# Nanobody variants against UPF0225 protein Tbd_0687

The target was the bacterial UPF0225 protein Tbd_0687: MKRPVEGCTCGSGRPYEACCGRYHAGEPPADAETLMRARYSAYVRGLEAYLRASWHAATRPPTLDLDSTPRPQWIGLTVVSHAPLDATHATVEFVARYKLNGRAFRLHETSRFERVNGNWLYVDGEIRE

The starting nanobody, numbered sequentially rather than by an antibody scheme, was: EVQLVESGGGVVQPGGSLRLSCAASGFTRSSLVMYWYRQAAGIERELIASIFSDIYPYYVDSVKGRFTISRDNSENTMYLQMNSLRAEDTGLYYCARKVVIYREDSGSPIRVYMYWGQGTLVTVSS

The predicted pose of the binder on its target:
Amino acid sequence: MKRPVEGCTCGSGRPYEACCGRYHAGEPPADAETLMRARYSAYVRGLEAYLRASWHAATRPPTLDLDSTPRPQWIGLTVVSHAPLDATHATVEFVARYKLNGRAFRLHETSRFERVNGNWLYVDGEIRE
Amino acid sequence: EVQLVESGGGVVQPGGSLRLSCAASGFTRSSLVMYWYRQAAGIERELIASIFSDIYPYYVDSVKGRFTISRDNSENTMYLQMNSLRAEDTGLYYCARKVVIYREDSGSPIRVYMYWGQGTLVTVSS
């Protein structure tokens, strides 16, 4: 008996290779929500290069170390809303849940995205309480 | 209006410990990344630690294993626990964050700069 194909960590219900794996392999996301989901899966998978490449250069942190210990265990993503503002700007509100040292936490963020030369990039975000 | 205020600096002997705090106030938006920089006499400020959304700490090699950065999102406060202090750790310690000026109509970033606290002095000497 074969195990079911595991769905993508972004919560789409599709296999990784048919979902975020496409974007990690180089297919540009068509909108900000798709990029946001691909970036979440990149955090889950430790894909630092993808995260840096999909970050607006003006706001990208100088360093990012996904191998820091203790390493968070990402346990879920809920997209609350996606608000296109115009052809090149959008926001995405989401809740990402993770465990750190066995304790559960949540990140509730409204993120800004900008399309630059045809490519959606993460700009910055605002933590919601 | 906006402020980053460091505290907790002082004089300690080699091998000692200090805990620095950085309280942020007056900012209209929380920052996802906050930084600790250090400036020794005659040297440019250097990044020593940062934290992304209290989840992903980063440390330069010279402090890794000795320093611990943490963040209390509910208090908008960042900390740097410094253990096993050495003479070369002497300097002014600054917390910092990026400030992004957005275009009002679109939200595009039109200017990004670092906002700095006043610094807190750490002296490690016998």

All structures and binding effects here were computed, so experiments might tell a different story.

1. A quick pass on S106D: it seemed to hurt predicted binding, so the starting design stayed as the reference, the best design so far. The mutation put a negative charge in place of a small, neutral side chain in the binder's CDR3 loop. Neither version had a reliable placement on the target, so contacts could not explain the loss.

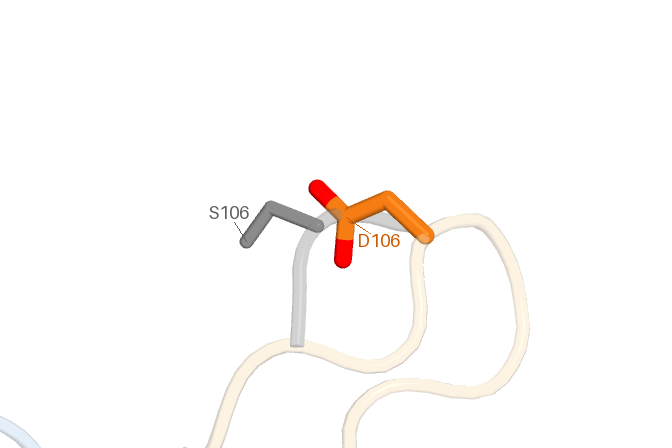
The binder's S106D site, with the old side chain gray, the new one orange, and no target residue (otherwise blue) near enough to draw. Dashes in these pictures mark polar contacts in a single prediction; the text counts only contacts that most of the models share.

2. For Y56M, the direction of predicted binding was downward. In CDR2, a flexible methionine replaced the flat ring and hydroxyl of Tyr56. The ring may have mattered, but both complexes were too uncertain to say what it touched.

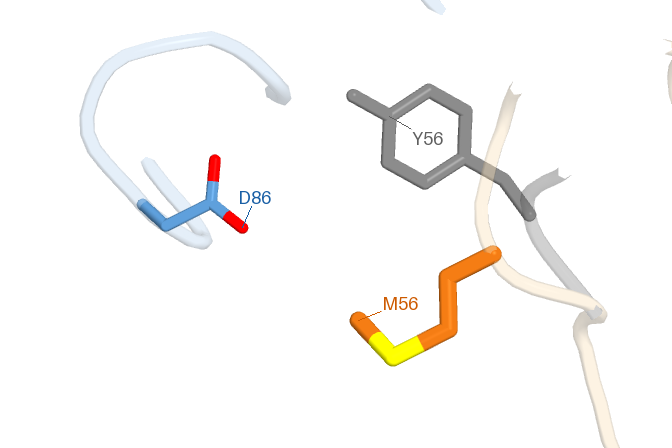
Y56M on the binder, with target Asp86.

3. The F52Y/Y56E variant was predicted to engage the target less strongly than the reference did. CDR2 gained a hydroxyl at position 52 and traded a ring for an acid at 56. With two mutations and no trustworthy geometry, the blame could not be divided.

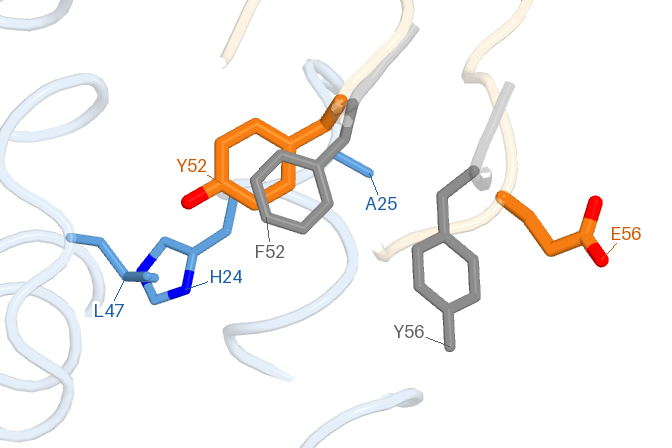
F52Y/Y56E, with target His24, Ala25 and Leu47.

4. Adding R29Y to the binder was expected to make binding weaker. It exchanged a positive charge in CDR1 for a neutral aromatic ring. Arginine can form salt bridges that tyrosine cannot, although neither model was dependable enough to identify a partner.

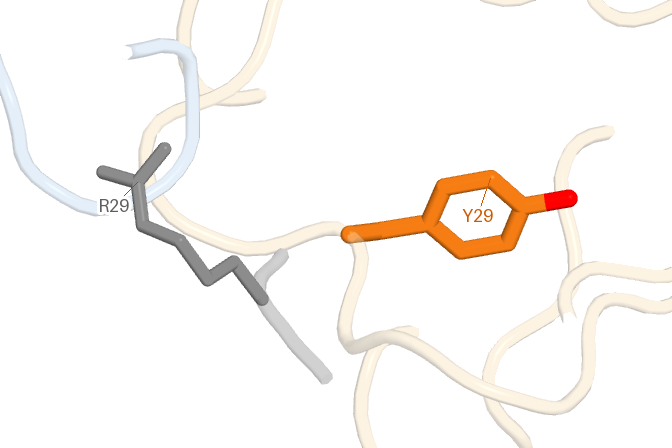
R29Y, with no target residue close enough to draw.

5. The short version for V112M: likely worse binding in the model. A compact, branched CDR3 side chain became longer and more flexible. How either one met the target remained unresolved.

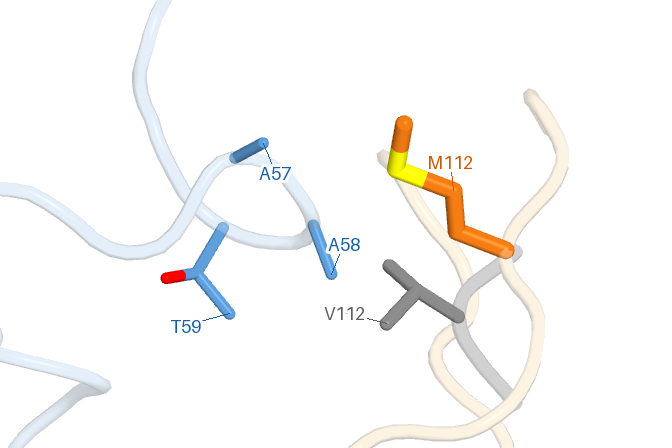
V112M, with target Ala57, Ala58 and Thr59.

6. At a glance, Y58K/P109I seemed to hurt computed binding. CDR2 swapped a ring for a positive charge, while CDR3 lost the backbone restraint of proline. Either could have been costly, and no settled structure distinguished them.

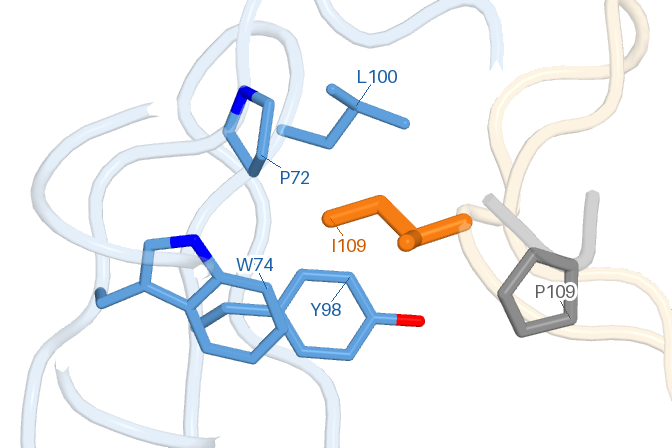
P109I, with target Pro72, Trp74, Tyr98 and Leu100.

7. With Y58F/S108V, predicted binding again pointed downward. Each mutation removed a hydroxyl, one in CDR2 and one in CDR3, leaving a greasier surface. The binder's position was uncertain before and after, so the cause stayed open.

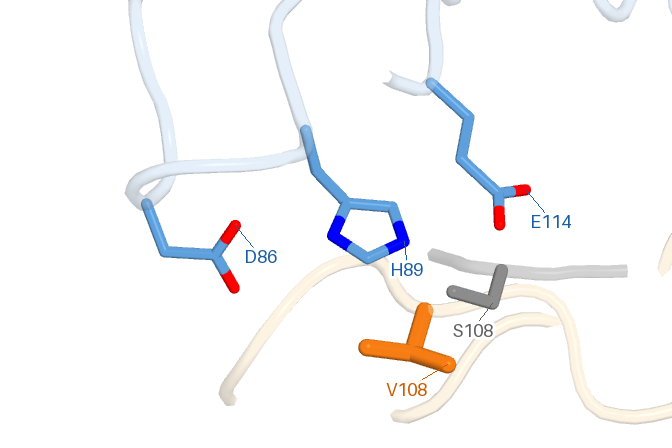
S108V, with target Asp86, His89 and Glu114.

8. In the model, the L32K/K98W variant held the target less strongly than the reference did. A hydrophobic CDR1 residue became charged, and a lysine at the base of CDR3 became a bulky tryptophan. There were no credible contacts to compare.

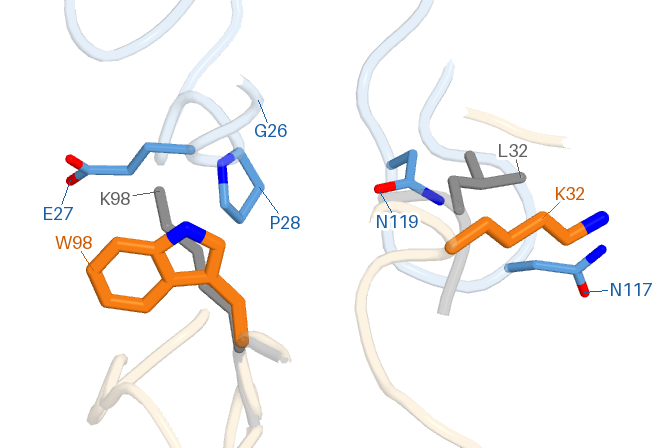
L32K/K98W, with target Gly26, Glu27, Pro28, Asn117 and Asn119.

9. Introducing F52D was predicted to weaken binding. A large hydrophobic ring in CDR2 gave way to a short acid, which is costly to bury. That offered a possible reason, though neither version docked convincingly.

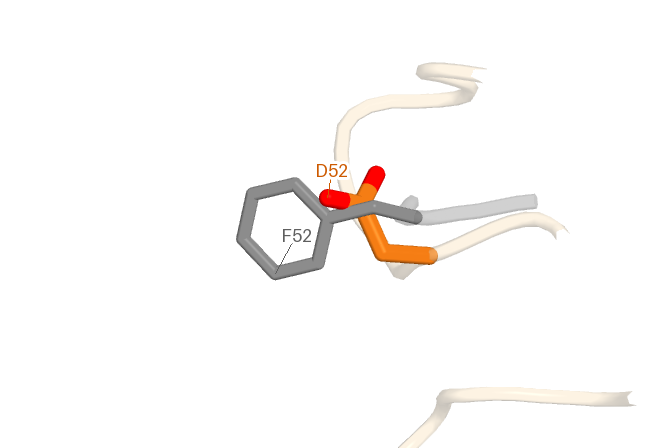
F52D, with no target residue within drawing range.

10. In short, L32Y likely worsened modelled binding. Tyrosine brought more bulk and a polar tip to CDR1, and the complex remained too ill-defined to explain the result. The starting design was still the reference.

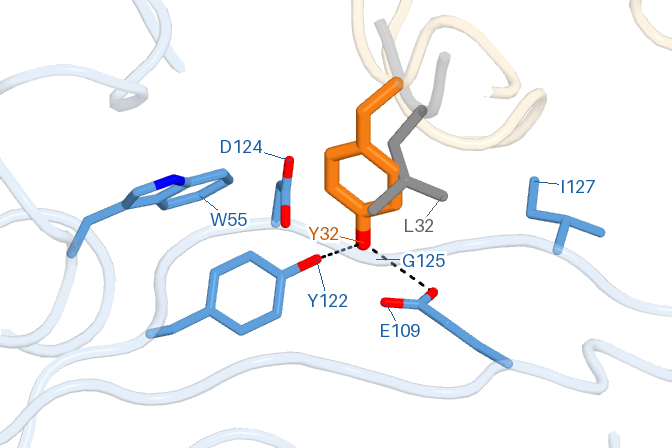
L32Y, with target Trp55, Glu109, Tyr122, Asp124, Gly125 and Ile127.

11. A quick pass on G107S: it seemed to help predicted binding, and this candidate became the reference. The binder now took up a defined position, yet Ser107 in CDR3 made no lasting contact with the target. Serine allows fewer backbone shapes than glycine, so the benefit may have come indirectly, from a steadier loop.

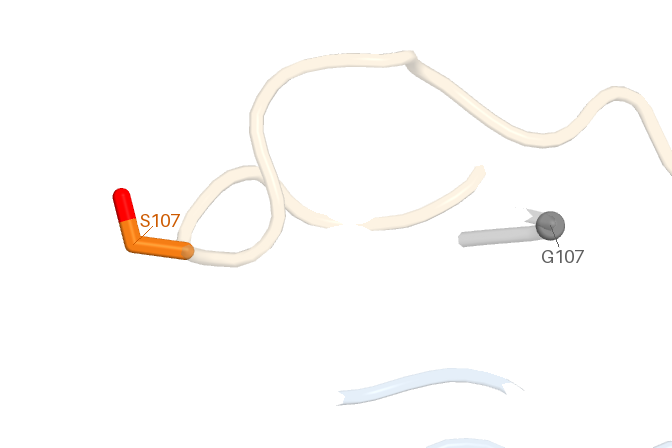
G107S, with no target residue near enough to show.

12. For S30K/S31L, the predicted direction was steeply downward, and the pair was dropped. In the reference's CDR1, Ser30 only grazed target Gly125, and Ser31 had no consistent partner. With lysine and leucine there, the binder could no longer be placed reliably. Perhaps the larger side chains crowded the interface or reshaped the loop, but neither was tested alone.

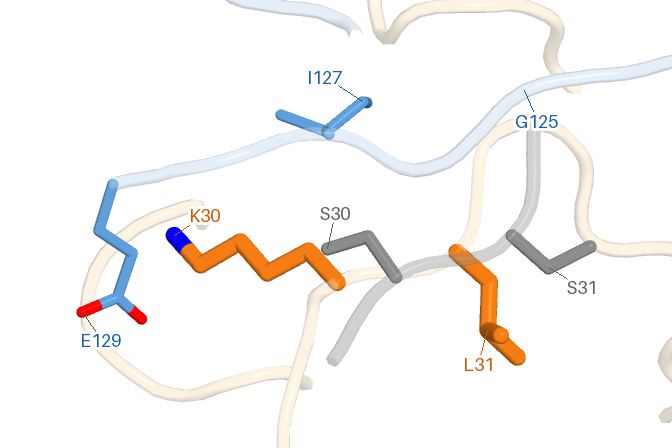
S30K/S31L, with target Gly125, Ile127 and Glu129.

13. The V33L/Y56F variant was predicted to engage the target far more strongly than the reference did, and took its place. In CDR1, Leu33 rested on target Pro61, as valine had. In CDR2, Tyr56 had nestled against target Tyr43, Leu66, Pro72 and Trp74, hydrogen-bonding to the last. Phe56 kept the first three, lost Trp74 and picked up Leu64, suggesting that this largely hydrophobic patch suited a plain ring. Elsewhere, binder Arg29 gained packing and a salt bridge with target Glu126, binder Tyr102 gained a backbone hydrogen bond to target His89, and binder Phe52 left target Tyr43. Neither mutation could claim the gain alone.

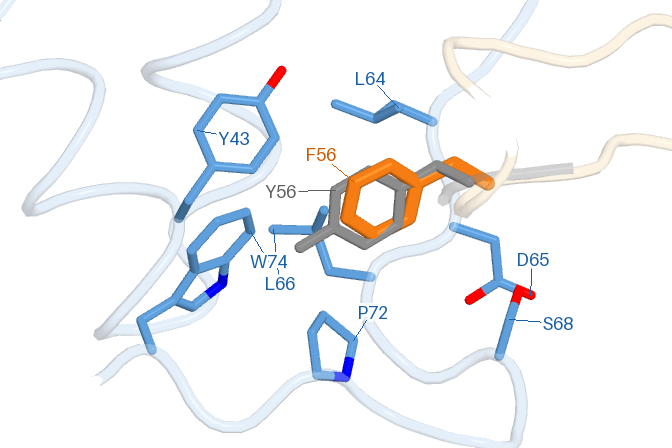
Y56F, with target Tyr43, Leu64, Leu66, Pro72 and Trp74.

14. Adding S50K/S107M was expected to make binding far weaker, so the reference stood. Ser50 in CDR2 had brushed target Pro62, and Ser107 in CDR3 by now made a backbone hydrogen bond to target Asp86. The candidate had no well-defined binding mode. A long, charged lysine may have fitted poorly beside that proline, or methionine may have disturbed CDR3.

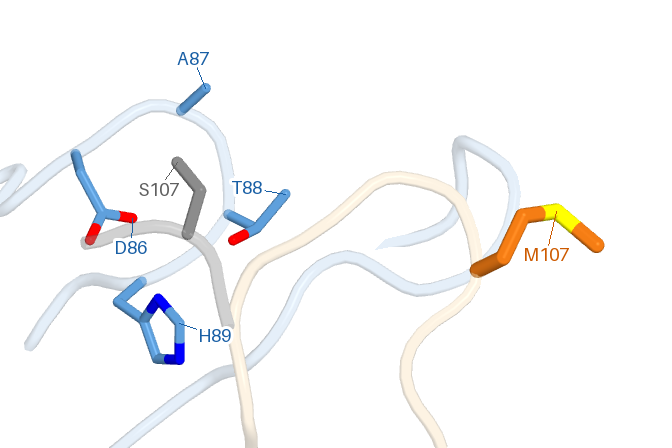
S107M, with target Asp86, Ala87, Thr88 and His89.

15. The short version for S53L/D105N: likely better binding in the model, and both mutations were kept. Neither old residue had held a steady contact. Now Leu53 in CDR2 lay against target Leu107, while Asn105 and its CDR3 neighbour Ser106 made backbone hydrogen bonds to target Asp86. Binder Glu104 took over the packing on target Leu85 from binder Arg103, which also lost its salt bridge to Asp86, and binder Tyr102 lost its backbone bond to target His89. Added hydrophobic contact and less repulsion near Asp86 were both plausible reasons, but they were not separated.

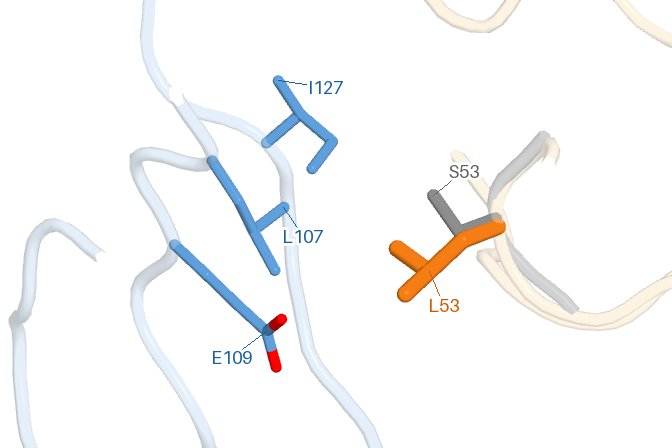
S53L, with target Leu107, Glu109 and Ile127.

The best design overall carried V33L/S53L/Y56F/D105N/G107S and was predicted to bind far better than the start, through a confidently modelled interface: EVQLVESGGGVVQPGGSLRLSCAASGFTRSSLLMYWYRQAAGIERELIASIFLDIFPYYVDSVKGRFTISRDNSENTMYLQMNSLRAEDTGLYYCARKVVIYRENSSSPIRVYMYWGQGTLVTVSS

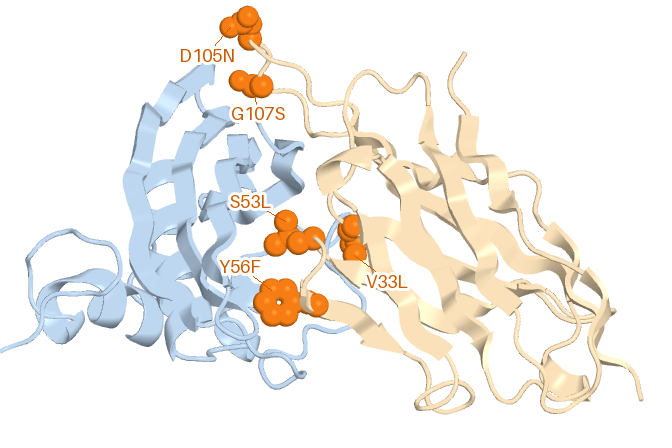
The final complex, with the target pale blue, the binder pale orange, and side chains that differ from the start as orange spheres.

For this target, the predictions favored hydrophobic and aromatic side chains along its loop from Pro61 to Pro72. Binder Leu33 covered Pro61, while binder Tyr35, Leu47, Ser50 and Tyr58 gathered around Pro62. Binder Ile55 and Phe56 shared Pro72, and a ring seemed preferable at 56, since the candidates with methionine or glutamate lost ground. Binder Phe52 and Leu53 extended this nonpolar surface to target Trp55 and Leu107.

In CDR3, they favored neutral, polar residues at 105 to 108, where backbone hydrogen bonds reached target Asp86 and His89, with serine preferred over glycine at 107. On either side, binder Tyr102 packed against target His89, Arg112 and Phe113, binder Ile110 against target His56, Glu114 and Val123, and binder Val112 against target Ala58 and Thr59. Positive side chains had specific partners: binder Arg29 paired with target Asp124 and Glu126, despite the target's nearby Arg112, and binder Lys98 bonded to the backbone of target Ala58.

The predictions disfavored aspartate at binder positions 52 and 106, tyrosine at 29 and 32, and methionine at 112, although those comparisons came from uncertain structures. The large losses followed replacing serines with bigger residues at 30 and 31, or at 50 and 107, so the models favored keeping both pairs small.